Nanobody variants against sporulation protein YabP

The target is YabP, a sporulation protein from Bacillota, and the sequence used may cover just one domain of it.

Target sequence: MPMQDDKNTVKKVHNIILEDRRSLTVSGVSDVDSFDEQTVMLYTELGELTIRGTDLHMNKLNVETGDVSIEGNISSLSYQDEVPRGSGGFMGRLFR

Starting nanobody: EVQLAESGGGLVEPGGSLRLSCAASGRIKRIFVMGWGRQAPGKQRELVATIGRRGRTNYVDSVKGRFTISRDNAKNTVYLQMNSLKPEDTAVYYCNALRQTYDGYGEESWGQGTQVTVSS

Co-folded model of the target and the binder:
Amino acid sequence: MPMQDDKNTVKKVHNIILEDRRSLTVSGVSDVDSFDEQTVMLYTELGELTIRGTDLHMNKLNVETGDVSIEGNISSLSYQDEVPRGSGGFMGRLFR
Amino acid sequence: EVQLAESGGGLVEPGGSLRLSCAASGRIKRIFVMGWGRQAPGKQRELVATIGRRGRTNYVDSVKGRFTISRDNAKNTVYLQMNSLKPEDTAVYYCNALRQTYDGYGEESWGQGTQVTVSS
């Protein structure tokens, strides 16, 4: 596969840059599912990202470029994957 | 440049129902989250319910089972069906929206508010 010809329409890369637990930049964002001062939920290529904290507000928000920036006091970031249809999740482990 | 217009408030007896609606208009690129907040006299505004474009809903505990939020994405309109109303629900209800501006910034907008009064 040529390096420049690997499907120039490739999905955007998902990165997270958190500075001082106050300034958060996220790339590869396709939607905002929920938003308030304590919780932001973003859809990304790698799963739904939940950001929790206080005094959260959104600055940059552009789903065409996939860029989001969030300011506030950030306490946690976590991903929530879709639960497989019983093949890879908790139920899948029980029935193998 | 974006206006949020609430309607449907009023005076109702305890146990009654009201349906609020809020239409967004103006220069709209994309609205991600719509919702409702409320502010009772002497209290801070609290978020009541939100709904994302894909239908994820969130509610404050005090209204779960009684209030239902819905939206019509084609009309940029959000609704709040309020059933089993209590005097504690008395407040000004504000429509809320998170949108992407044409410049690629997030903007949270709030409406002017509609009064809901629950009293006998």
């Amino acid at each position: 596969m040529p390096m420049q010809d690997d499907k120039n329409t490739v999905k955007k890369v998902h990165n997270i840059i958190l500075e001082d637990r106050r300034s958060l930049t996220v790339s590869g964002v396709s939607d905002v599912d929920s938003f308030d001062e304590q919780t932001v939920m973003l859809y990304t290529e790698l799963g739904e990202l939940t950001i929790r904290g206080t005094d959260l507000h959104m600055n940059k928000l552009n789903v065409e470029t996939g860029d989001v920036s969030i300011e506030g006091n950030i306490s946690s970031l976590s991903y929530q994957d879709e639960v497989p249809r019983g093949s890879g999740g908790f139920m899948g482990r029980l029935f193998r | 440049e974006v206006q949020l217009a609430e309607s449907g408030g009023g005076l109702v007896e305890p146990g009654g129902s009201l349906r609020l609606s809020c239409a967004a208009s103006g220069r709209i690129k994309r609205i991600f989250v719509m919702g409702w907040g409320r502010q009772a006299p002497g209290k801070q505004r609290e978020l009541v319910a939100t709904i994302g474009r894909r239908g994820r809903t969130n509610y404050v505990d005090s209204v779960k089972g009684r209030f239902t939020i819905s939206r019509d994405n084609a009309k940029n309109t959000v609704y709040l069906q309020m059933n089993s109303l209590k005097p504690e629900d008395t407040a000004v209800y504000y429509c809320n929206a998170l949108r992407q501006t044409y410049d690629g910034y997030g903007e949270e907008s709030w409406g002017q508010g509609t009064q809901v009064t629950v009293s006998s």

The site lies mainly on target strand residues from Ser30 to Glu48 and from Met58 to Asn62, with Val63 and Glu64 in the adjoining loop. Numbering is sequential along each chain, with no antibody scheme applied. Every structure here, and every rise or fall in binding, is a computed estimate rather than a measurement.

All swaps are in the nanobody, whose binding loops are CDR1, CDR2 and CDR3. Each variant is built on and compared with the current lead, initially the starting design.

Q: How would you tag R99T+G106A: better, worse or a tie?

A: Better, by prediction. In CDR3, Ala106 keeps the glycine's backbone hydrogen bond to target Asn59 and adds packing against target Met58 and Leu61. Thr99, like the arginine, only grazes target Leu61, and the binder's Lys29 loses its salt bridge to target Glu64. The added methyl on a hydrophobic surface is the likelier benefit, though the swaps are not separated. Both carry forward.

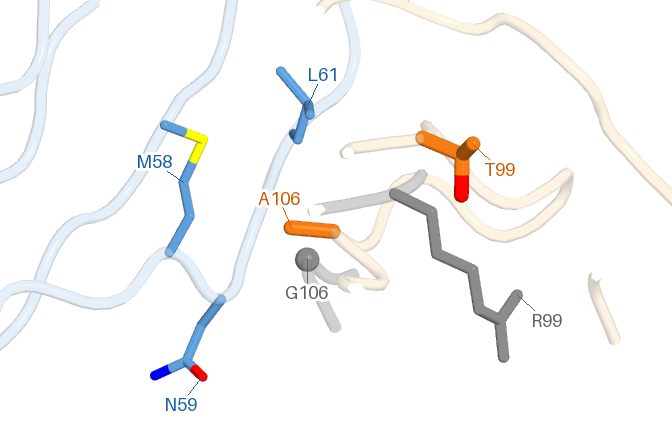
G106A and R99T near target Met58, Asn59 and Leu61, with old side chains gray, new ones orange and target residues blue. Here and below, any dashes link polar atoms that lie close in one sampled model; some don't hold up in repeat predictions, and the text doesn't count them.

Q: Could T50A+R53K+L98I cost the binder some of its grip?

A: Yes, the predicted grip loosens sharply, and no reliable pose emerges. In the lead, CDR2's Thr50 brushes target Ser34 and Arg53 pairs with target Asp31, while CDR3's Leu98 rests on target Val32, Phe35, Met58 and Leu61. Isoleucine branches closer to the backbone and may fit that patch poorly, but any of the swaps could be responsible.

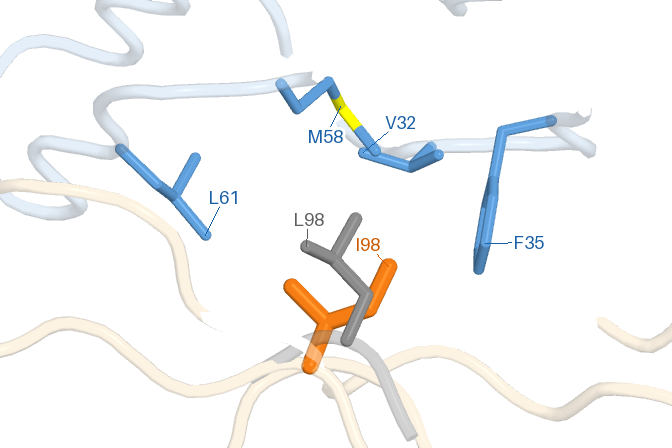
L98I beside target Val32, Phe35, Met58 and Leu61.

Q: Is binding gained or reduced with K29N+F32V+T50L?

A: Greatly reduced in the model, which cannot place the binder with confidence. The binder's Phe32, in CDR1, covers target Asp31, Val32, Leu61 and Val63, and valine may be too short to reach them. Lys29 and Thr50 have only marginal contacts to lose, although a larger residue at 50 could crowd target Ser34.

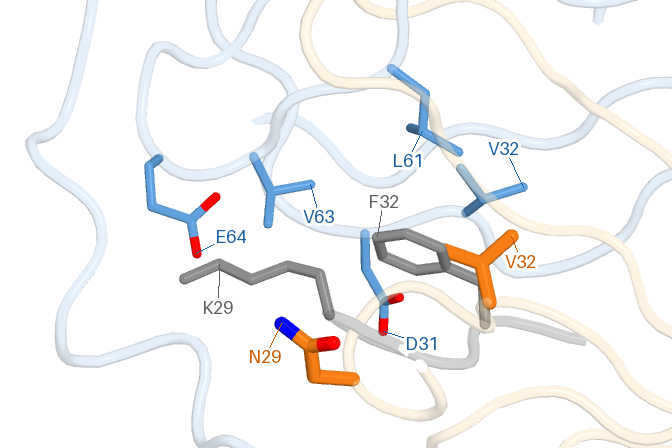
F32V and K29N, overlaid on the earlier pose, with target Asp31, Val32, Leu61, Val63 and Glu64.

Q: Would F32Y make a stronger or a weaker candidate?

A: Much weaker, it seems, with no dependable predicted pose. The swap adds only a hydroxyl to the CDR1 ring, so a polar tip may be unwelcome among target Val32, Leu61 and Val63.

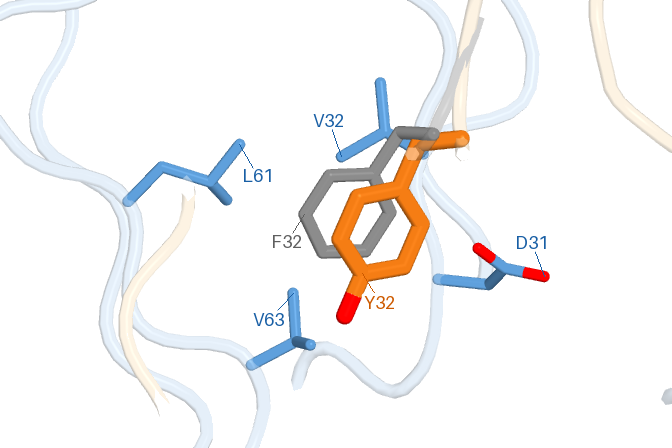
F32Y among target Asp31, Val32, Leu61 and Val63.

Q: Is binding preserved, improved or reduced following F32L?

A: Heavily reduced, as computed, and the docking becomes uncertain. Leucine keeps the position hydrophobic but offers less surface than the ring. The rest of this lead may be unable to make up for that loss.

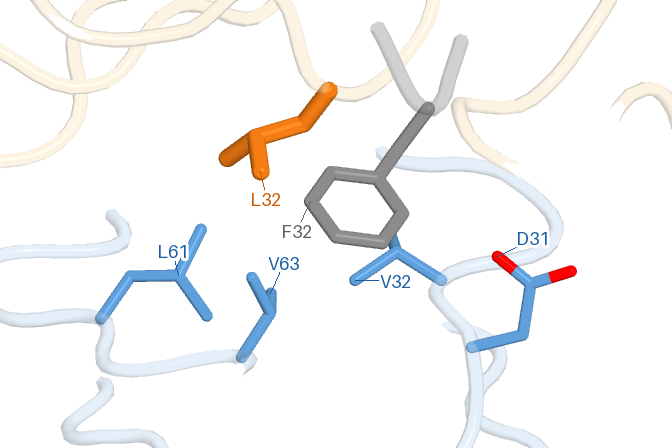
F32L against target Asp31, Val32, Leu61 and Val63.

Q: Is my colleague right that R54Y+A106L binds more poorly than the current lead?

A: Yes, far more poorly by prediction, with no settled pose. Arg54 in CDR2 lies against target Tyr43, and tyrosine removes its positive charge beside an acidic stretch. Leucine may also be too bulky where Ala106 sits close to target Met58 and Leu61.

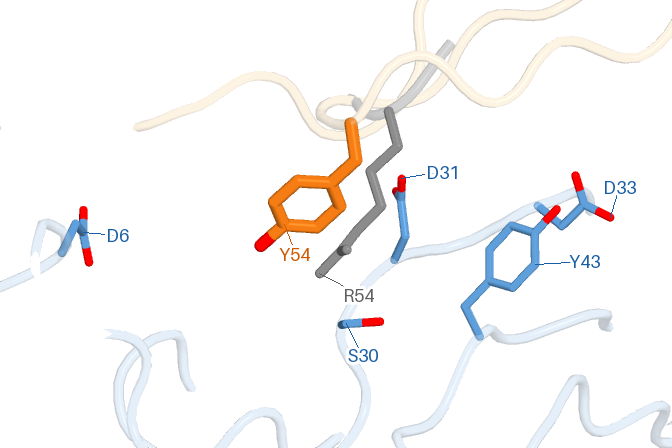
R54Y near target Ser30, Asp31, Asp33 and Tyr43.

Q: Which tag fits F32L+N58R+G104A: better, worse or a tie?

A: Better, the model says. In CDR2, Arg58 keeps the asparagine's hydrogen bond to target Ser34, adds a salt bridge to target Asp36, and lies along target Thr39 and Met41. In CDR3, Ala104 retains the backbone bond to target Leu61 and now touches target Asn62. Leu32 holds target Val32 and Leu61 but gives up target Asp31 and Val63.

Nearby, the binder's Thr50 gains a hydrogen bond to target Ser34, and Arg54 replaces Arg56 as the salt-bridge partner of target Asp33. Since F32L alone fares badly, its companions presumably compensate. All three swaps carry forward.

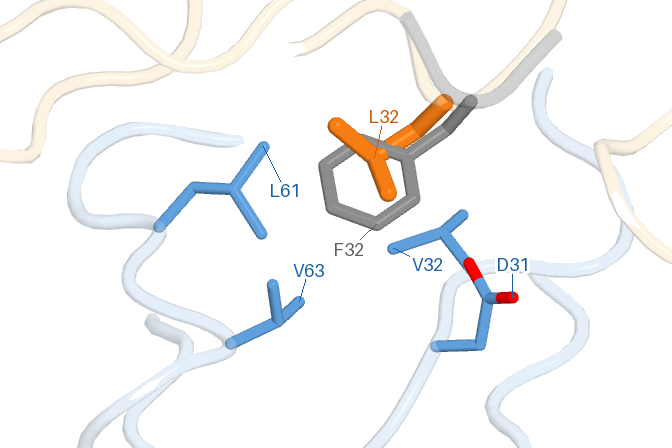
F32L with target Asp31, Val32, Leu61 and Val63.

Q: Might R30K+L32I+G52I weaken the binder's hold?

A: Yes, the modelled hold weakens greatly, leaving no trustworthy pose. In CDR1, Arg30 leans on target Val63 and pairs with target Glu64, while Leu32 meets target Val32 and Leu61. Both replacements keep the chemistry but alter the shape. The more drastic swap is in CDR2, where isoleucine may lack room in place of Gly52, next to target Val32 and Asp33.

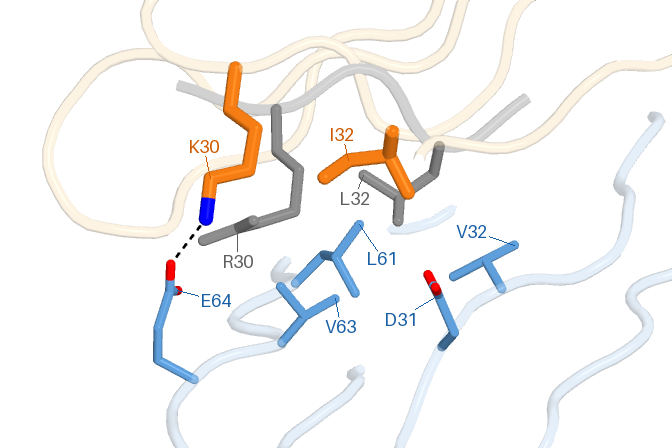
L32I and R30K near target Asp31, Val32, Leu61, Val63 and Glu64.

Q: Does Q100M+Y105D gain or lose binding?

A: It loses a great deal in the prediction, and its placement is unclear. Gln100 in CDR3 hydrogen-bonds to target Glu64 and the backbone of target Val63, which methionine's side chain cannot reproduce. Aspartate also puts a negative charge where Tyr105 rests on target Asn59 and Lys60. Either could matter.

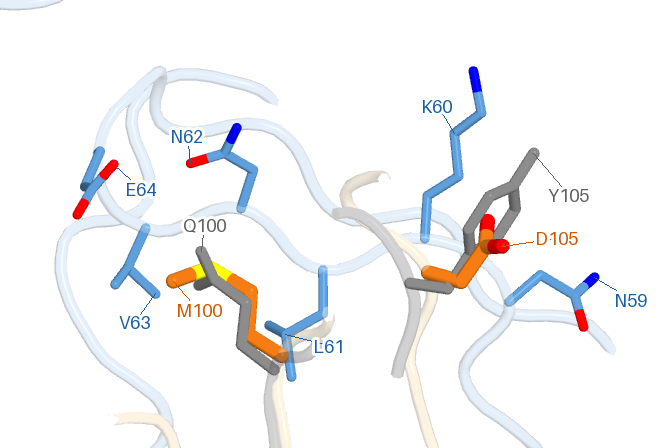
Q100M and Y105D along target Asn59 to Glu64.

Q: Is R54W+R56Y a stronger or a weaker candidate?

A: Far weaker, it appears, as the model finds no convincing complex. These CDR2 arginines form salt bridges, Arg54 with target Asp33 and Arg56 with target Glu48. Replacing both with neutral rings probably leaves this acidic surface short of positive partners.

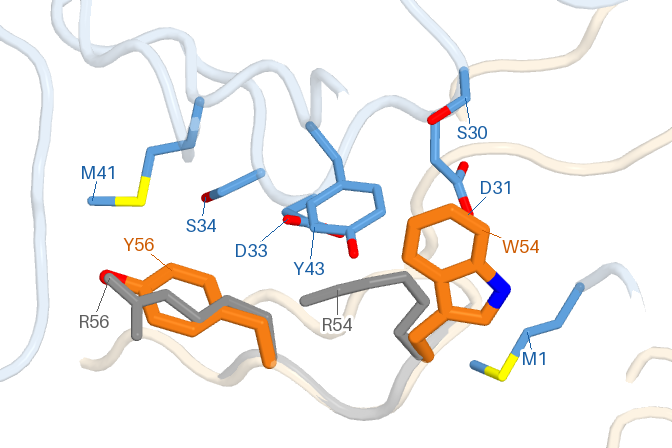
R54W and R56Y, overlaid on the earlier pose, near target Asp31, Asp33, Met41 and Tyr43.

Q: After R54H+L98I+T99N, is binding preserved, improved or reduced?

A: Sharply reduced, by computation, without a credible pose. Histidine is shorter than Arg54 and mostly uncharged, a poor substitute beside target Asp33. Isoleucine again reshapes the contact of Leu98 with target Val32, Phe35 and Met58, while Thr99 has little contact to lose. The blame cannot be divided.

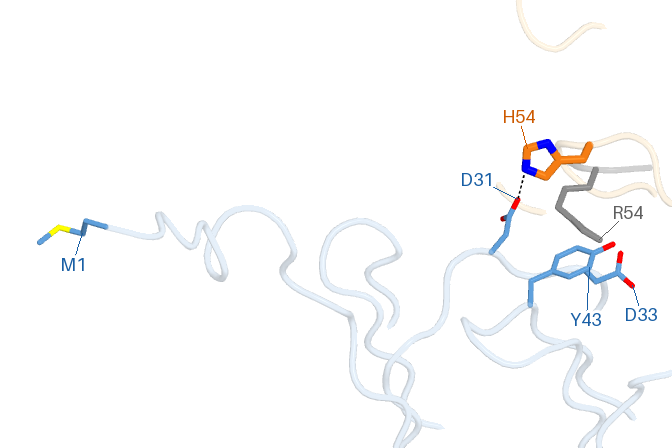
R54H near target Asp31, Asp33 and Tyr43.

Q: My colleague expects R30N+I51P+R58Y to bind more poorly than the current lead. Do you agree?

A: Yes, predicted binding falls steeply and the pose is unresolved. Neither replacement for arginine can form a salt bridge, whether from position 30 to target Glu64 or from 58 to target Asp36. Ile51 hardly meets the target, but proline there could distort CDR2.

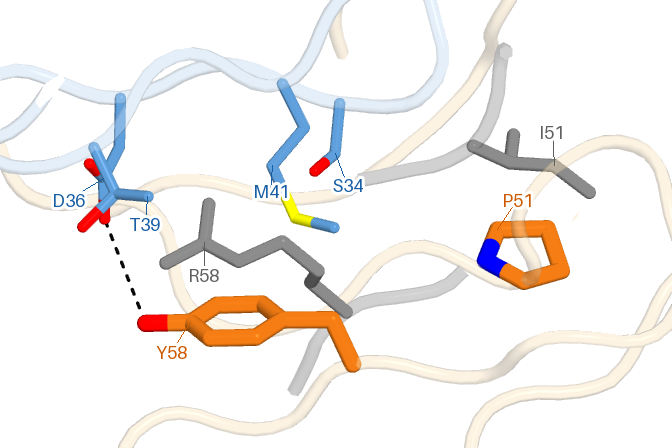
R58Y and I51P near target Ser34, Asp36, Thr39 and Met41.

Q: Would you tag R30N+R53K+T99Y better, worse or a tie?

A: Much worse, as modelled, and the binder shifts position. Asn30 loses the salt bridge to target Glu64, Lys53 only skims target Asp31 despite keeping the charge, and Tyr99 finds no steady contact. Arg56 picks up target Asp33, but Arg54 and Arg58 lose their salt bridges. The arginines may help hold one another in register.

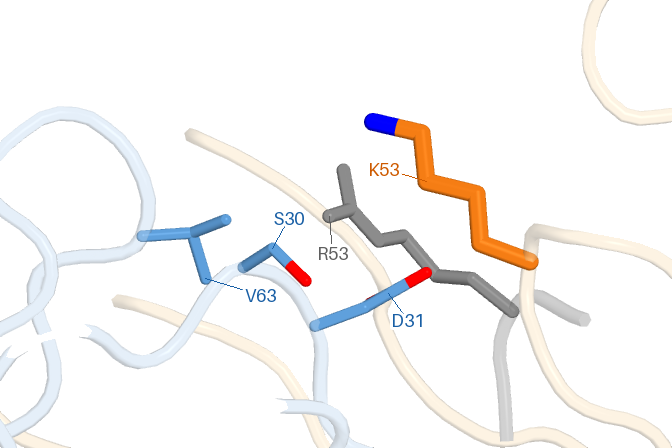
R53K near target Ser30, Asp31 and Val63.

Q: Could L32I+R56H+R58H loosen the grip?

A: Yes, the predicted grip loosens, though not drastically. Ile32 keeps the leucine's contacts and adds target Val63. The histidines still touch the target, but the salt bridges to target Glu48 and Asp36 disappear, as do the hydrogen bonds from positions 50 and 58 to target Ser34. These polar losses plausibly outweigh the extra packing.

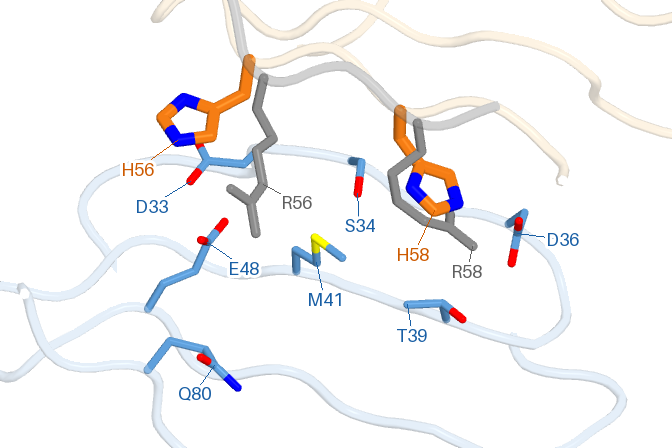
R58H and R56H near target Asp33, Ser34, Asp36, Thr39, Met41 and Glu48.

Q: With G52M+R58L+L98Y, is binding gained or reduced?

A: Severely reduced in the calculation, which yields no firm pose. Leucine cannot copy the bonds from Arg58 to target Ser34 and Asp36. Methionine adds bulk at Gly52, and tyrosine brings a large, polar-tipped ring to the hydrophobic patch under Leu98. Each is a possible cause.

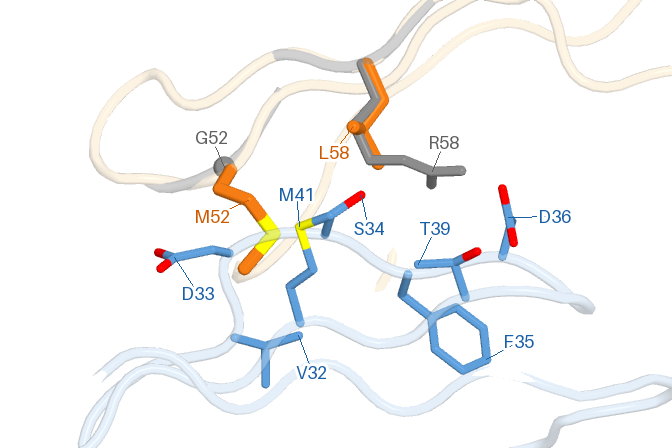
R58L and G52M, overlaid on the earlier pose, near target Val32 to Asp36, Thr39 and Met41.

Q: Does T50Y+R53K+R54I look like a stronger or a weaker candidate?

A: Much weaker by prediction, with the binder's position in doubt. The swaps disturb CDR2's links from Thr50 to target Ser34, Arg53 to target Asp31 and Arg54 to target Asp33. Added bulk, altered reach and lost charge may all contribute.

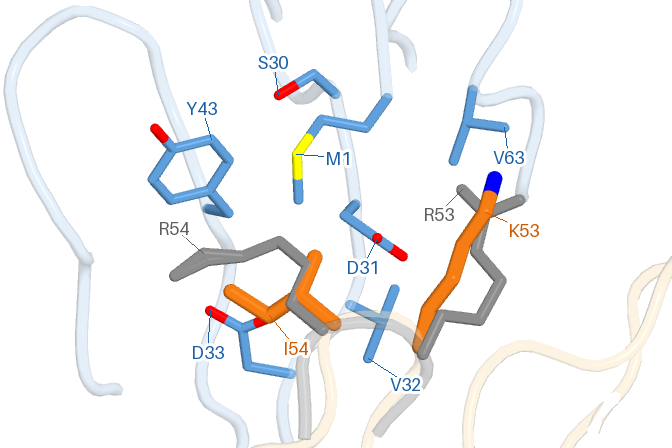
R54I and R53K, overlaid on the earlier pose, near target Asp31, Val32, Asp33 and Tyr43.

Q: Does R56F+D103E+Y105L preserve, improve or reduce binding?

A: It improves predicted binding. Phe56 gives up the salt bridge to target Glu48 but stays on target Asp33 and takes over target Met41 from Arg58. A ring plausibly suits that methionine, with neighboring arginines still supplying charge. In CDR3, position 103 has no steady contact before or after, and Leu105 touches the target more lightly than tyrosine. Leu98 regains target Leu61, and Ala106 settles against target Asn59. No swap can be credited alone, and all three carry forward.

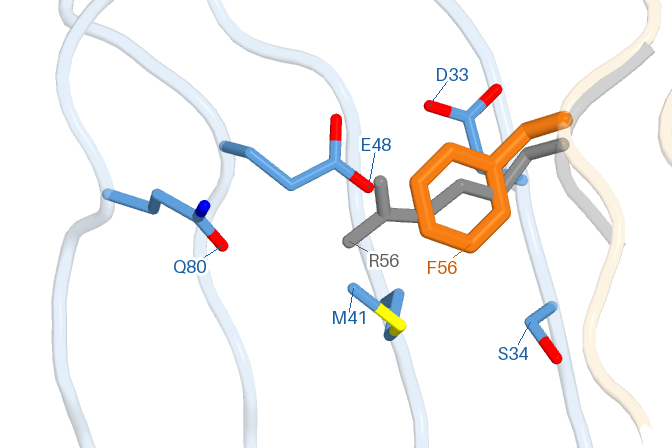
R56F near target Asp33, Ser34, Met41 and Glu48.

Q: Is it true, as my colleague thinks, that E108L binds more poorly than the current lead?

A: No, it is predicted to bind more strongly. This CDR3 position lies against target Phe35 both before and after the swap. Leucine probably suits that nonpolar ring better than a charged glutamate does. The swap is kept.

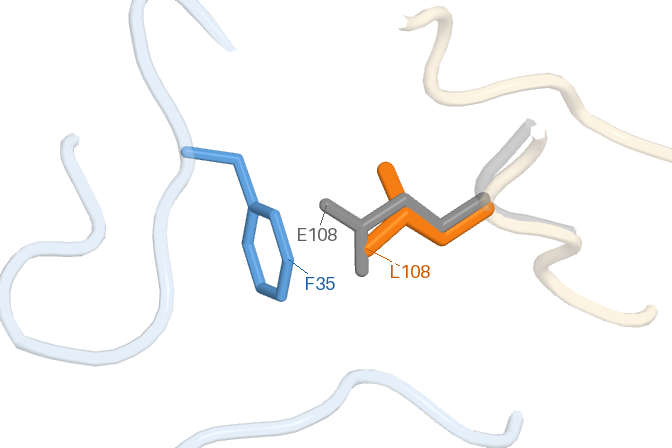
E108L beside target Phe35.

The best design overall combines F32L+R56F+N58R+R99T+D103E+G104A+Y105L+G106A+E108L. Its predicted binding is far better than the start's, and its interface is modelled with confidence.

Final nanobody: EVQLAESGGGLVEPGGSLRLSCAASGRIKRILVMGWGRQAPGKQRELVATIGRRGFTRYVDSVKGRFTISRDNAKNTVYLQMNSLKPEDTAVYYCNALTQTYEALAELSWGQGTQVTVSS

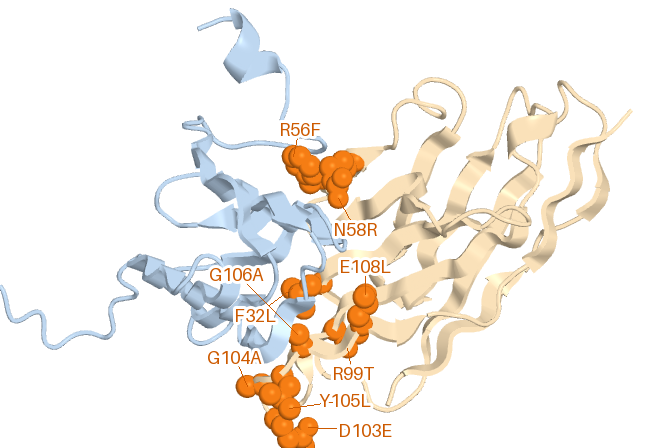
The whole final complex, with the target pale blue, the binder pale orange and side chains that differ from the start as orange spheres.

Against this target, the predictions favor arginines facing the acidic residues: binder position 30 for target Glu64, 53 for target Asp31, 54 for target Asp33 and Glu48, and 58 for target Asp36. They favor nonpolar side chains on the hydrophobic surface, with the binder's Leu32, Val33, Leu98 and Leu108 covering target Val32, Phe35, Met58 and Leu61 between them, and Phe56 on target Met41. Alanines at binder positions 104 and 106 add packing while preserving backbone bonds to the target strand, and the binder's Thr50 and Gln100 supply side-chain hydrogen bonds.

The predictions disfavor replacing those arginines, adding bulk at 50, 52 or 106, reshaping Leu98, and putting tyrosine at 32. Most of these warnings come from combined swaps, so they are tentative. Context matters too, since leucine at 32 fares badly alone yet belongs to the best design.